# Fitting an antibody to RimM: a worked tutorial

## The site and the opening contacts

How does an antibody hold a surface that is greasy in the middle and charged at its rim? Here, hydrophobic side chains on the target's strands lie beside glutamates, while nearby loops offer prolines, leucines and exposed backbone. A binder must cover the greasy part without leaving polar or charged groups poorly matched.

The target is the ribosome maturation factor RimM from Actinomycetes, perhaps a single domain of it. The binder is an antibody Fv with a heavy chain (HC) and a light chain (LC), each numbered sequentially.

Target sequence: MFIVDTADLPTIDDPDEFYDHELEGMRVITVDGTAVGVVREVLHTAAGELLSVKADPDGREVLVPFVSAIVTSVSRETSTVCIDPPDGLLNLDQV

Starting binder: VH: EVQLVESGGGLVQPGGSLRLSCAASGFTFSDHTMSWVRQAPGKGLEWVANINEDGSEKYYLDSLKGRFTISRDNAKNSLYLQMNSLRAEDTAVYYCARALFPGIYAFDPWGQGTLVTVSS VL: DIQMTQSPSSLSASVGDRVTITCRASQGIRALLAWYQQKPGKAPKLLLYAASNLQSGVPSRFSGSGSGTDFTLTISSLQPEDFATYYCQQSYSNPLTFGQGTKVEIK

Modelled complex:
């Protein structure tokens, strides 16, 4: 899965490529169905793209690497990102 | 048990070359970005280079680009640093380190380090 | 390049004291900050990642806070084994950069 940047907004033909704005506002859930929060922003960092997620209910920022090892699916139809993060990455027991 | 063991350090004259190795065990080496970080005697930590999981992306401290080359051999669970045109300011302990997560560069574990001394 | 500045450069404290070390980034790094402990002659050891997440096996007296540019490492009750130098490290942009270190000495 890849995030592309553009000044013009053409339709992306590759179903695994997303503009930043397509991901912003999507709901984030874990593979076991736990709600995490909503994507606020896509960050472009030294290690690649991260989803900045506003966590439910406390609103803290949770950083989710946008890589296939962690992001198991992205659905445009349901506006949902499903994740399977390694233990300790997200501290989900604190949300 | 996750381990990183560096080797290949030693005494070398200015302008010389060394090749550092880092042997990895106890984890799936090919799933992790690897890094070299150095520490001059009595000084702080300085990042040297990163290499991604399959070796397709390599990043260097700008001042070292062209002299140092990071590489990996996933079949041998090994990370390398080729150092050419060495200068006195390259004298340091060189550590290999594993990025803990994909996409977030916090390093755990680090190897014990190998000392490189560049002196006439 | 993002410069990381630690404060203080060194401190002396007694066993049981609350110790606070700060790290400031020259520009916003969100929460992409790690803290390391290094004892003389040893490799660095990861304490915290993503500013506040405690690494497995690290005692709970260590905690971290901050986002953006200002970050804090706290040791709630200093122990004799905490005598070390502490480094922060940002991973927001290349080159990855470390603070200059804070040496903690036990009185």
């Amino acid at each position: 899965m890849f995030i592309v940047d553009t000044a013009d907004l053409p339709t992306i033909d590759d179903p695994d490529e997303f503009y930043d704005h397509e991901l912003e506002g999507m709901r984030v859930i874990t593979v076991d169905g736990t709600a995490v929060g909503v994507v606020r922003e896509v960050l472009h960092t030294a290690a690649g793209e991260l989803l900045s997620v506003k966590a439910d209910p406390d609103g803290r920022e949770v950083l989710v690497p946008f890589v296939s090892a962690i992001v198991t699916s992205v659905s445009r139809e349901t506006s949902t990102v499903c994740i399977d993060p390694p233990d300790g990455l997200l501290n989900l027991d604190q949300v | 048990e996750v381990q990183l063991v560096e080797s290949g350090g030693g005494l070398v004259q200015p302008g010389g070359s060394l090749r550092l190795s880092c042997a990895a065990s106890g984890f799936t080496f090919s799933d992790h970005t690897m890094s070299w970080v150095r520490q001059a005697p009595g000084k702080g930590l300085e990042w040297v280079a990163n290499i991604n999981e399959d070796g397709s992306e390599k990043y260097y401290l700008d001042s070292l680009k062209g002299r140092f080359t990071i590489s990996r051999d996933n079949a041998k669970n090994s990370l390398y640093l080729q150092m050419n045109s060495l200068r006195a300011e390259d004298t340091a302990v060189y550590y290999c380190a594993r990025a803990l997560f994909p996409g977030i560069y916090a390093f755990d574990p680090w190897g014990q380090g190998t000392l490189v001394t560049v002196s006439s | 390049d993002i410069q990381m500045t630690q404060s203080p450069s060194s401190l002396s404290a007694s066993v049981g004291d609350r110790v606070t070390i700060t790290c400031r980034a020259s520009q916003g790094i969100r929460a992409l900050l790690a803290w390391y402990q290094q004892k003389p002659g040893k490799a660095p050891k990861l304490l915290l990642y993503a500013a506040s997440n405690l690494q497995s096996g690290v005692p709970s007296r260590f905690s971290g806070s901050g986002s953006g540019t200002d970050f804090t490492l706290t040791i709630s009750s200093l122990q004799p084994e905490d005598f070390a130098t502490y480094y922060c490290q940002q991973s927001y942009s290349n080159p990855l950069t470390f603070g200059q270190g804070t040496k903690v000495e036990i009185k």

In the starting design, HC F101 covers the target's P86 and L89, HC P102 meets V67 and I70, HC I104 sits against P65, and HC Y105 lies on A47. From the light chain, R30 forms salt bridges with the target's E41 and E61, L32 nestles among T45, L50 and L63, and Y92 rests on T45. LC Y49 and N53 reach the target's G88 and N91.

All structures and binding effects here are computed, not measured, and would need testing at the bench.

## CDR-L3 and CDR-L1

Problem: Is LC L96R, in CDR-L3, a gain-of-affinity substitution?

Solution: No, it is predicted to reduce affinity by a large margin, so the working design stays as it was. LC L96 only grazes the target's A46, and with R96 no clear binding pose emerges. A bulky positive charge probably suits this greasy spot poorly.

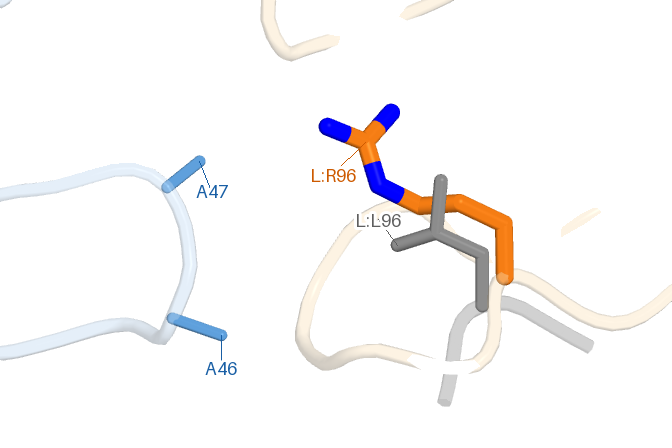
LC L96R near the target's A46 and A47, with the old side chain gray, the new one orange and the target's residues blue. Each close-up shows one of several predicted models, with close polar atoms joined by dashes; the text goes by what most predictions agree on, which may be fewer bonds.

Problem: Relative to the working design, is the LC L32F mutant, changed in CDR-L1, a tighter or a looser binder of the target?

Solution: Looser, and by a wide margin, in the prediction; L32 stays. The leucine touches the target's T45, L50 and L63, but the phenylalanine mutant settles into no reliable pose. Both side chains are hydrophobic, so the larger ring's size is the likelier difficulty.

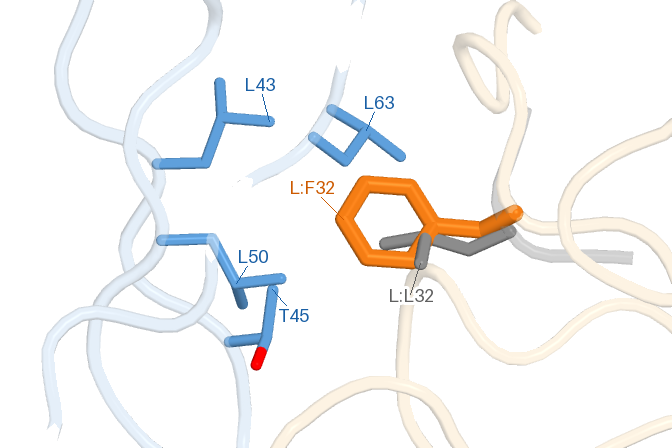
LC L32F beside the target's L43, T45, L50 and L63.

## CDR-H3 and the glutamate side

Problem: How would binding to the target shift if the binder took on HC G103A, in CDR-H3?

Solution: It would probably weaken, so G103 remains. The glycine barely meets the target, whereas A103 rests on A47, L50 and P65, and HC I104 gains L50. Meanwhile LC N53 loses its hydrogen bond to the target's N91. Perhaps even one added methyl group is too much here.

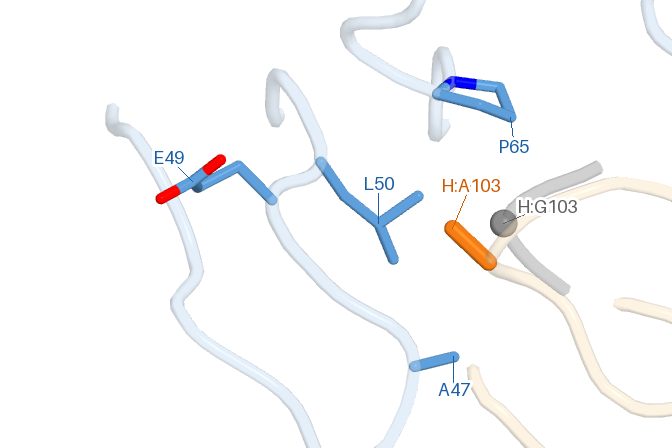
HC G103A with the target's A47, E49, L50 and P65.

Problem: Weaker or stronger: the binder with LC R30H, in CDR-L1?

Solution: Stronger, by prediction, and H30 enters the working design. R30 has salt bridges to the target's E41 and E61, contact with L43 and a hydrogen bond to S52. H30 keeps L43 and hydrogen-bonds to E61. Losing salt bridges would not suggest a gain; possibly the smaller, less charged histidine pays less to shed its water.

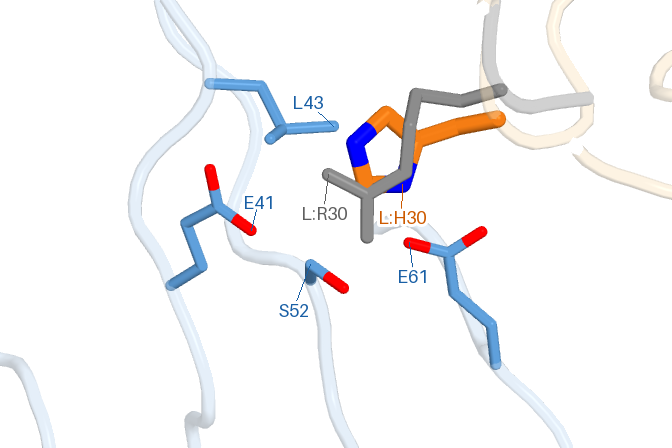
LC R30H facing the target's E41, L43, S52 and E61.

Problem: Should I expect HC P102I with LC H30R/N53Q/S93M, spread over CDR-H3 and all three light-chain loops, to leave binding to the target intact, or change it?

Solution: Change it, for the worse, according to the prediction; none of the four mutations is kept. R30 regains its salt bridges to the target's E41 and E61, while Q53 loses N53's hydrogen bond to the backbone of L89. I102 still covers V67, and position 93 still only brushes A46. Undoing R30H alone could plausibly hurt, but the four shares cannot be separated.

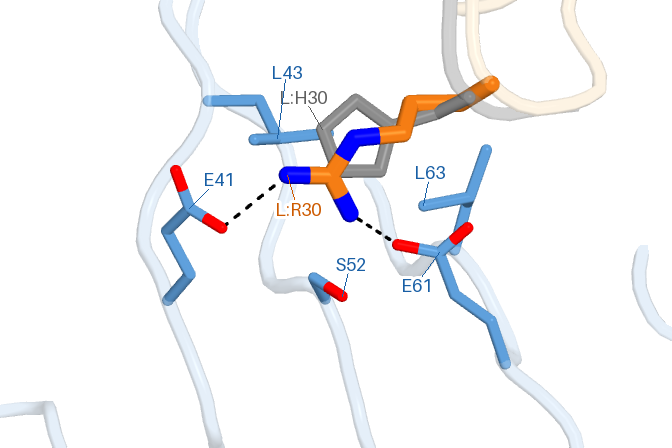
LC H30R, one of four mutations, near the target's E41, L43, S52, E61 and L63.

Problem: Is HC P102V/G103I with LC L32R/N94R, in CDR-H3, CDR-L1 and CDR-L3, a gain-of-affinity combination?

Solution: No, it is predicted to reduce affinity greatly, and the working design is unchanged. P102 had covered the target's V67, L32 had sat among T45, L50 and L63, and N94 had touched A46. The mutant has no dependable pose from which to read new contacts. Two arginines beside mostly uncharged residues are a likely burden, though no single mutation can be blamed.

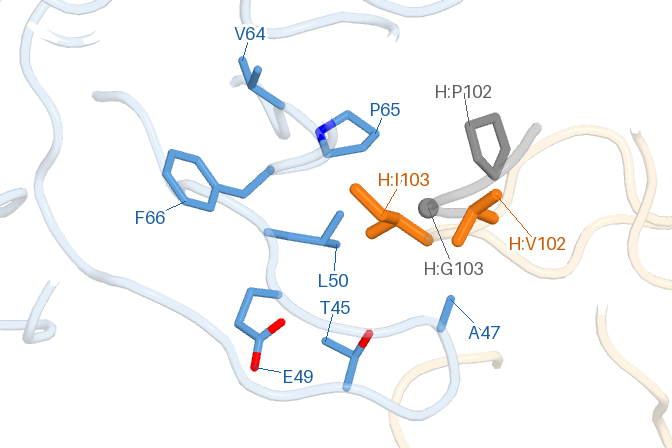
HC G103I and P102V, laid onto the earlier design's pose, near the target's T45, A47, E49, L50, V64, P65 and F66.

## The 45–47 stretch and the 86–89 loop

Problem: Relative to the working design, is the LC S91G mutant, changed in CDR-L3, a tighter or a looser binder of the target?

Solution: Neither; predicted affinity roughly matches, and S91 is retained. Serine only skims the target's T45 and A46, and glycine still skims A46. HC Y105 gains A46 and LC Y49 gains L89, without a clear benefit. A side chain with so little contact probably has little to lose.

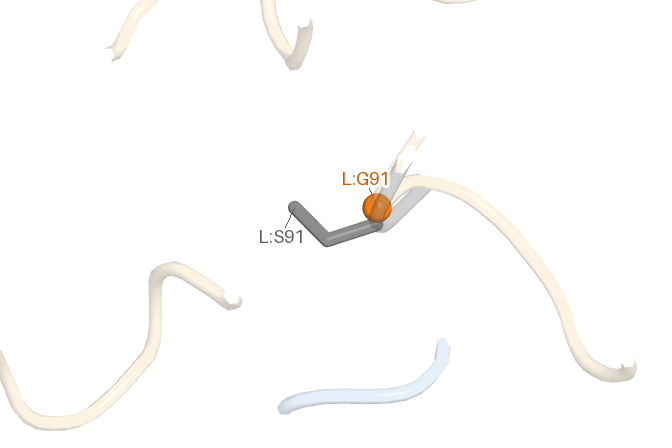
LC S91G, with no target residue close enough to be drawn.

Problem: How would binding to the target shift if the binder took on HC F101R, in CDR-H3?

Solution: It would likely weaken, so F101 stays. The phenylalanine covers the target's P86 and L89; R101 only skims P86 and D87. LC Y49 also loses its contacts with G88, and LC N53 no longer rests on N91. Being near acidic D87 apparently doesn't repay the lost hydrophobic cover.

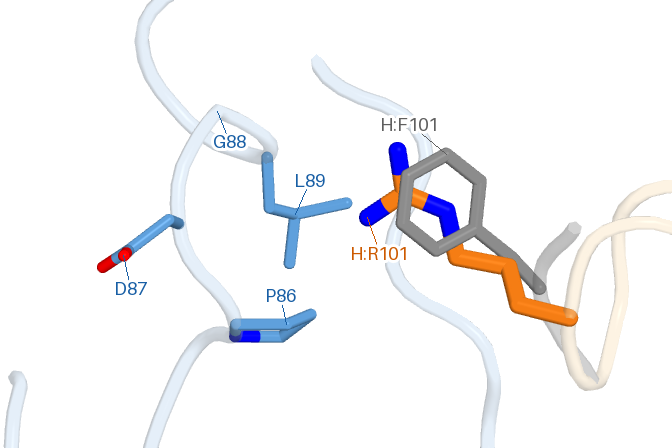
HC F101R near the target's P86, D87, G88 and L89.

Problem: Weaker or stronger: the binder with HC H32Y/G103F/Y105P and LC H30R, in CDR-H1, CDR-H3 and CDR-L1?

Solution: Weaker, by a large predicted margin; all four positions keep their earlier residues. H32 had no steady contact with the target, G103 made only slight ones, Y105 covered A47, and H30 engaged L43 and E61. No trustworthy pose replaces these, so the cause cannot be assigned.

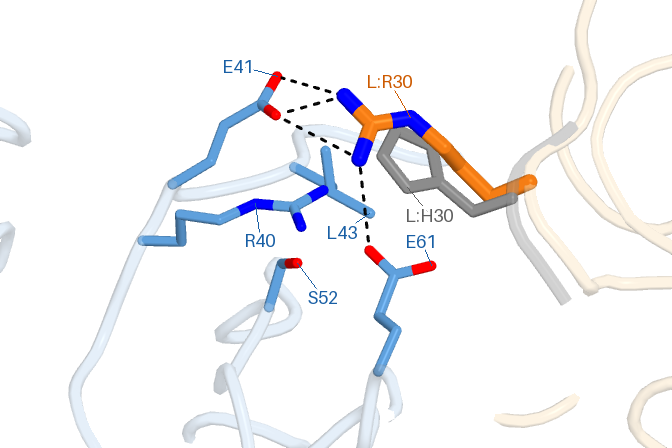
LC H30R, one of four mutations, near the target's R40, E41, L43, S52 and E61.

Problem: Should I expect LC Y92F, in CDR-L3, to leave binding to the target intact, or change it?

Solution: Leave it about intact, the prediction says, and Y92 is kept. Either ring rests on the target's T45, and the backbone-to-backbone hydrogen bond with A46 survives. The tyrosine's hydroxyl therefore seems to add little.

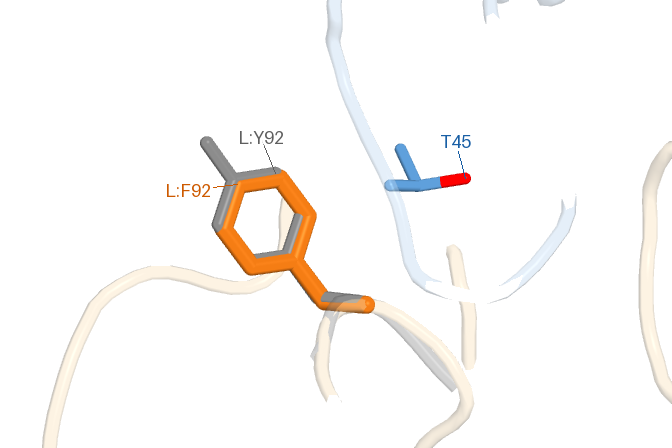
LC Y92F against the target's T45.

Problem: Is LC S52Q/Y92H/S93M/L96M, in CDR-L2 and CDR-L3, a gain-of-affinity combination?

Solution: No, it is predicted to reduce affinity by a large margin, and nothing carries forward. H92 loses the firm contact with the target's T45 and the backbone hydrogen bond with A46. M96 has no steady contact, M93 still only grazes A46, and Q52 swaps a light touch on N91 for one on R60. HC I104 gains L50 and L63, yet this doesn't compensate. Losing Y92's anchoring may matter, but the mutations are not isolated.

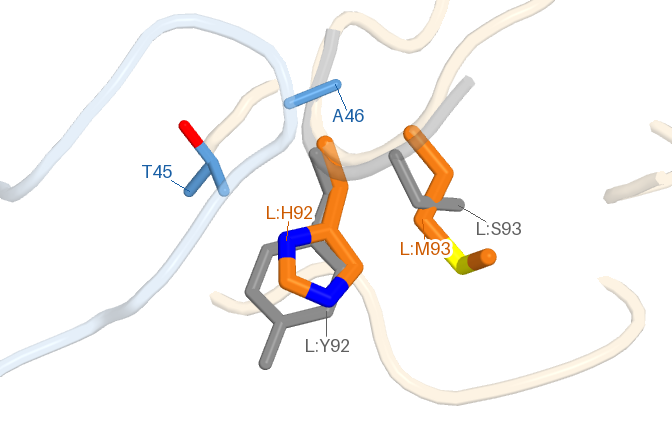
LC Y92H and S93M near the target's T45 and A46.

## CDR-L2 and its neighboring loops

Problem: Relative to the working design, is the LC A31I/L32V/N53T/N94L mutant, changed in all three light-chain loops, a tighter or a looser binder of the target?

Solution: Tighter, in the prediction, and all four mutations join the working design. I31 now covers the target's E61, V62 and L63, where A31 barely reached, while V32 touches its surroundings more lightly than L32. T53 trades contacts with L89 and N91 for a hydrogen bond to R60, and L94 still covers A46. Added greasy surface at position 31 may help, but the gain belongs to the group.

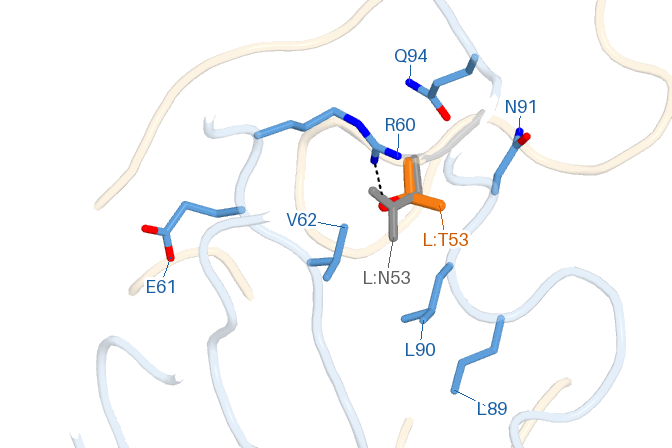
LC N53T, with the old binder laid onto the new pose, near the target's R60, E61, V62, L89, L90, N91 and Q94.

Problem: How would binding to the target shift if the binder took on HC F101M with LC V32M/S52H/T53Q, in CDR-H3, CDR-L1 and CDR-L2?

Solution: It would probably weaken greatly, so the working design stands. M101 keeps the target's P86 and L89 but loses G88, and M32 makes firmer contact with T45, L50 and L63. H52 loses a backbone hydrogen bond to Q94, Q53 swaps R60 for N91 and the backbone of L89, and HC P102 loses V67 and I70. The damage is broad, and its source stays unresolved.

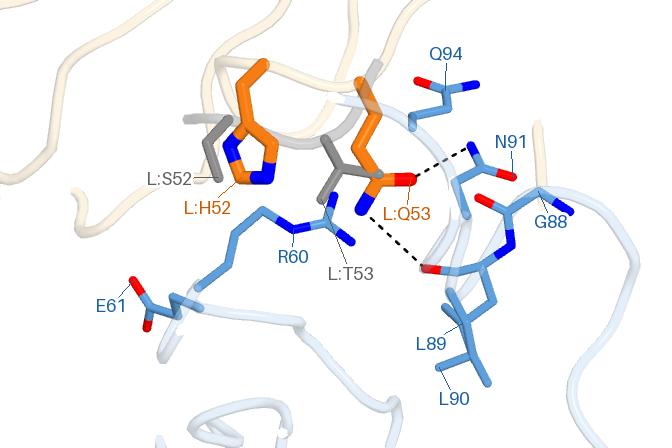
LC T53Q and S52H near the target's R60, E61, G88, L89, L90, N91 and Q94.

Problem: Weaker or stronger: the binder with HC Y105P, in CDR-H3?

Solution: Weaker, and by a wide predicted margin; Y105 stays. Tyrosine covers the target's A46 and A47, but proline keeps only A47. LC Y49 loses its contacts with L89, and LC A50 loses L63. Giving up a large aromatic side chain is a likely part of the cost.

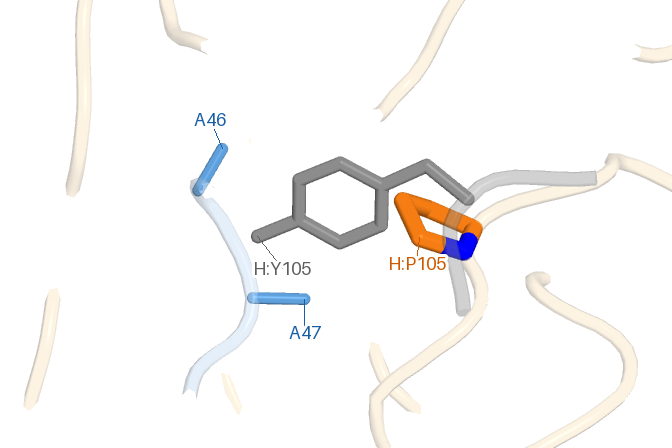
HC Y105P at the target's A46 and A47.

Problem: Should I expect LC S93I, in CDR-L3, to leave binding to the target intact, or change it?

Solution: Change it, for the worse, by prediction, so S93 is kept. Both serine and isoleucine merely brush the target's A46. The contacts don't explain the loss.

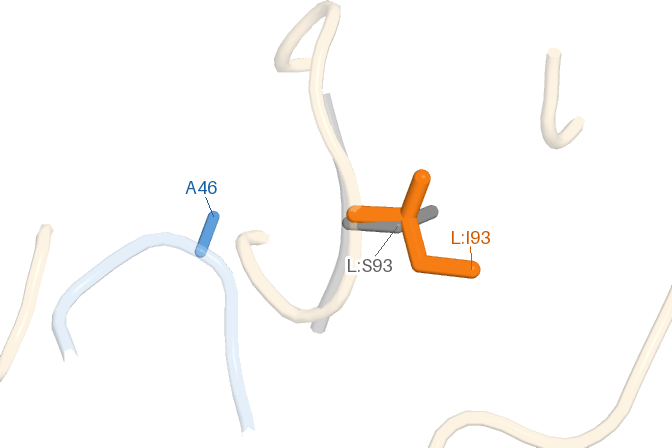
LC S93I near the target's A46.

Problem: Is LC T53S, in CDR-L2, a gain-of-affinity substitution?

Solution: No, it is predicted to reduce affinity, and T53 remains. S53 loses the hydrogen bond to the target's R60, making only light contact with R60, N91 and Q94. LC Y49 also loses L89, and LC S52 loses its packing against R60. Serine has a hydroxyl too, so the missing methyl group may matter.

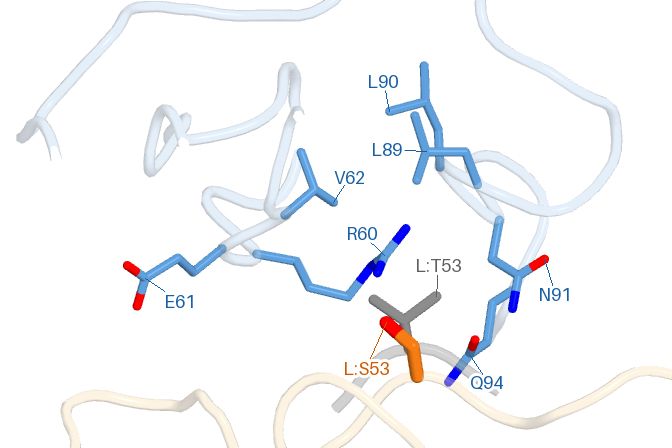
LC T53S near the target's R60, E61, V62, L89, L90, N91 and Q94.

Problem: Relative to the working design, is the HC I104M mutant, changed in CDR-H3, a tighter or a looser binder of the target?

Solution: Tighter, the prediction suggests, and M104 is adopted. Isoleucine covers the target's P65; methionine covers P65 and L63 as well. Its longer, still hydrophobic side chain probably accounts for the extra reach.

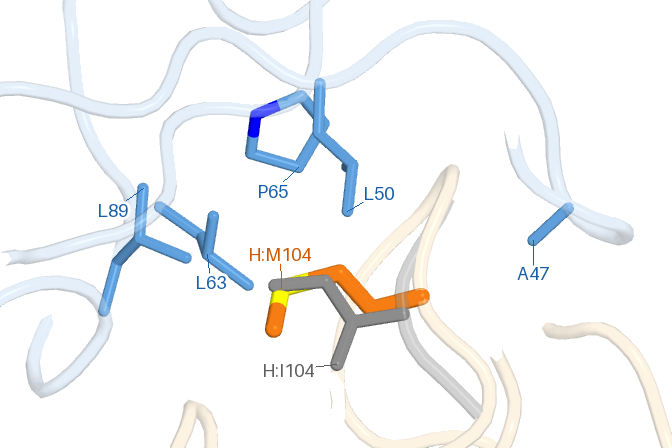
HC I104M near the target's A47, L50, L63, P65 and L89.

This last mutant is the best design overall, with a large predicted improvement over the start. It carries HC I104M and LC R30H/A31I/L32V/N53T/N94L.

Best design: VH: EVQLVESGGGLVQPGGSLRLSCAASGFTFSDHTMSWVRQAPGKGLEWVANINEDGSEKYYLDSLKGRFTISRDNAKNSLYLQMNSLRAEDTAVYYCARALFPGMYAFDPWGQGTLVTVSS VL: DIQMTQSPSSLSASVGDRVTITCRASQGIHIVLAWYQQKPGKAPKLLLYAASTLQSGVPSRFSGSGSGTDFTLTISSLQPEDFATYYCQQSYSLPLTFGQGTKVEIK

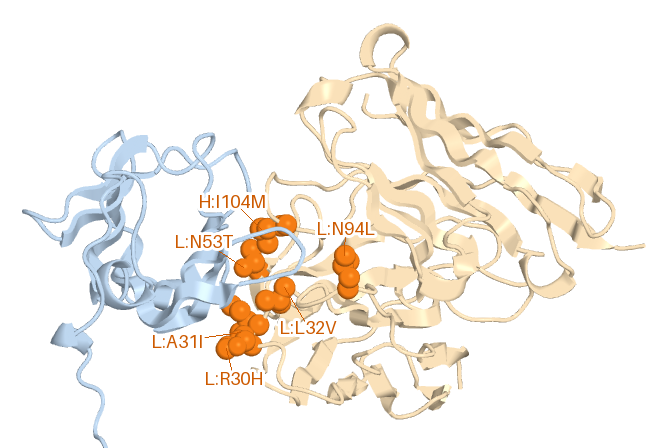
The whole complex, target pale blue and binder pale orange, with side chains that differ from the start as orange spheres.

## What this target wants from a binder

The predictions favor a hydrophobic CDR-H3 with its glycine left alone. At HC 101, phenylalanine suits the target's P86 and L89 better than arginine. HC 104 favors methionine over L63 and P65, and HC 105 favors tyrosine over proline at A46 and A47. At HC 103, even alanine is predicted to cost affinity; larger residues there appear only in losing groups.

On the light chain, position 30 favors histidine over arginine, despite the target's glutamates. Position 92 wants an aromatic ring on T45, with or without the hydroxyl. Position 53 favors threonine over serine, with a hydrogen bond to R60. Isoleucine at 31, valine at 32 and leucine at 94 come from one improved group, so their separate worth is unknown.

What looks best avoided is phenylalanine at LC 32, arginine at LC 96 and isoleucine at LC 93. More contact or more charge is no guarantee: some mutants gain one or the other and are still predicted to bind less well.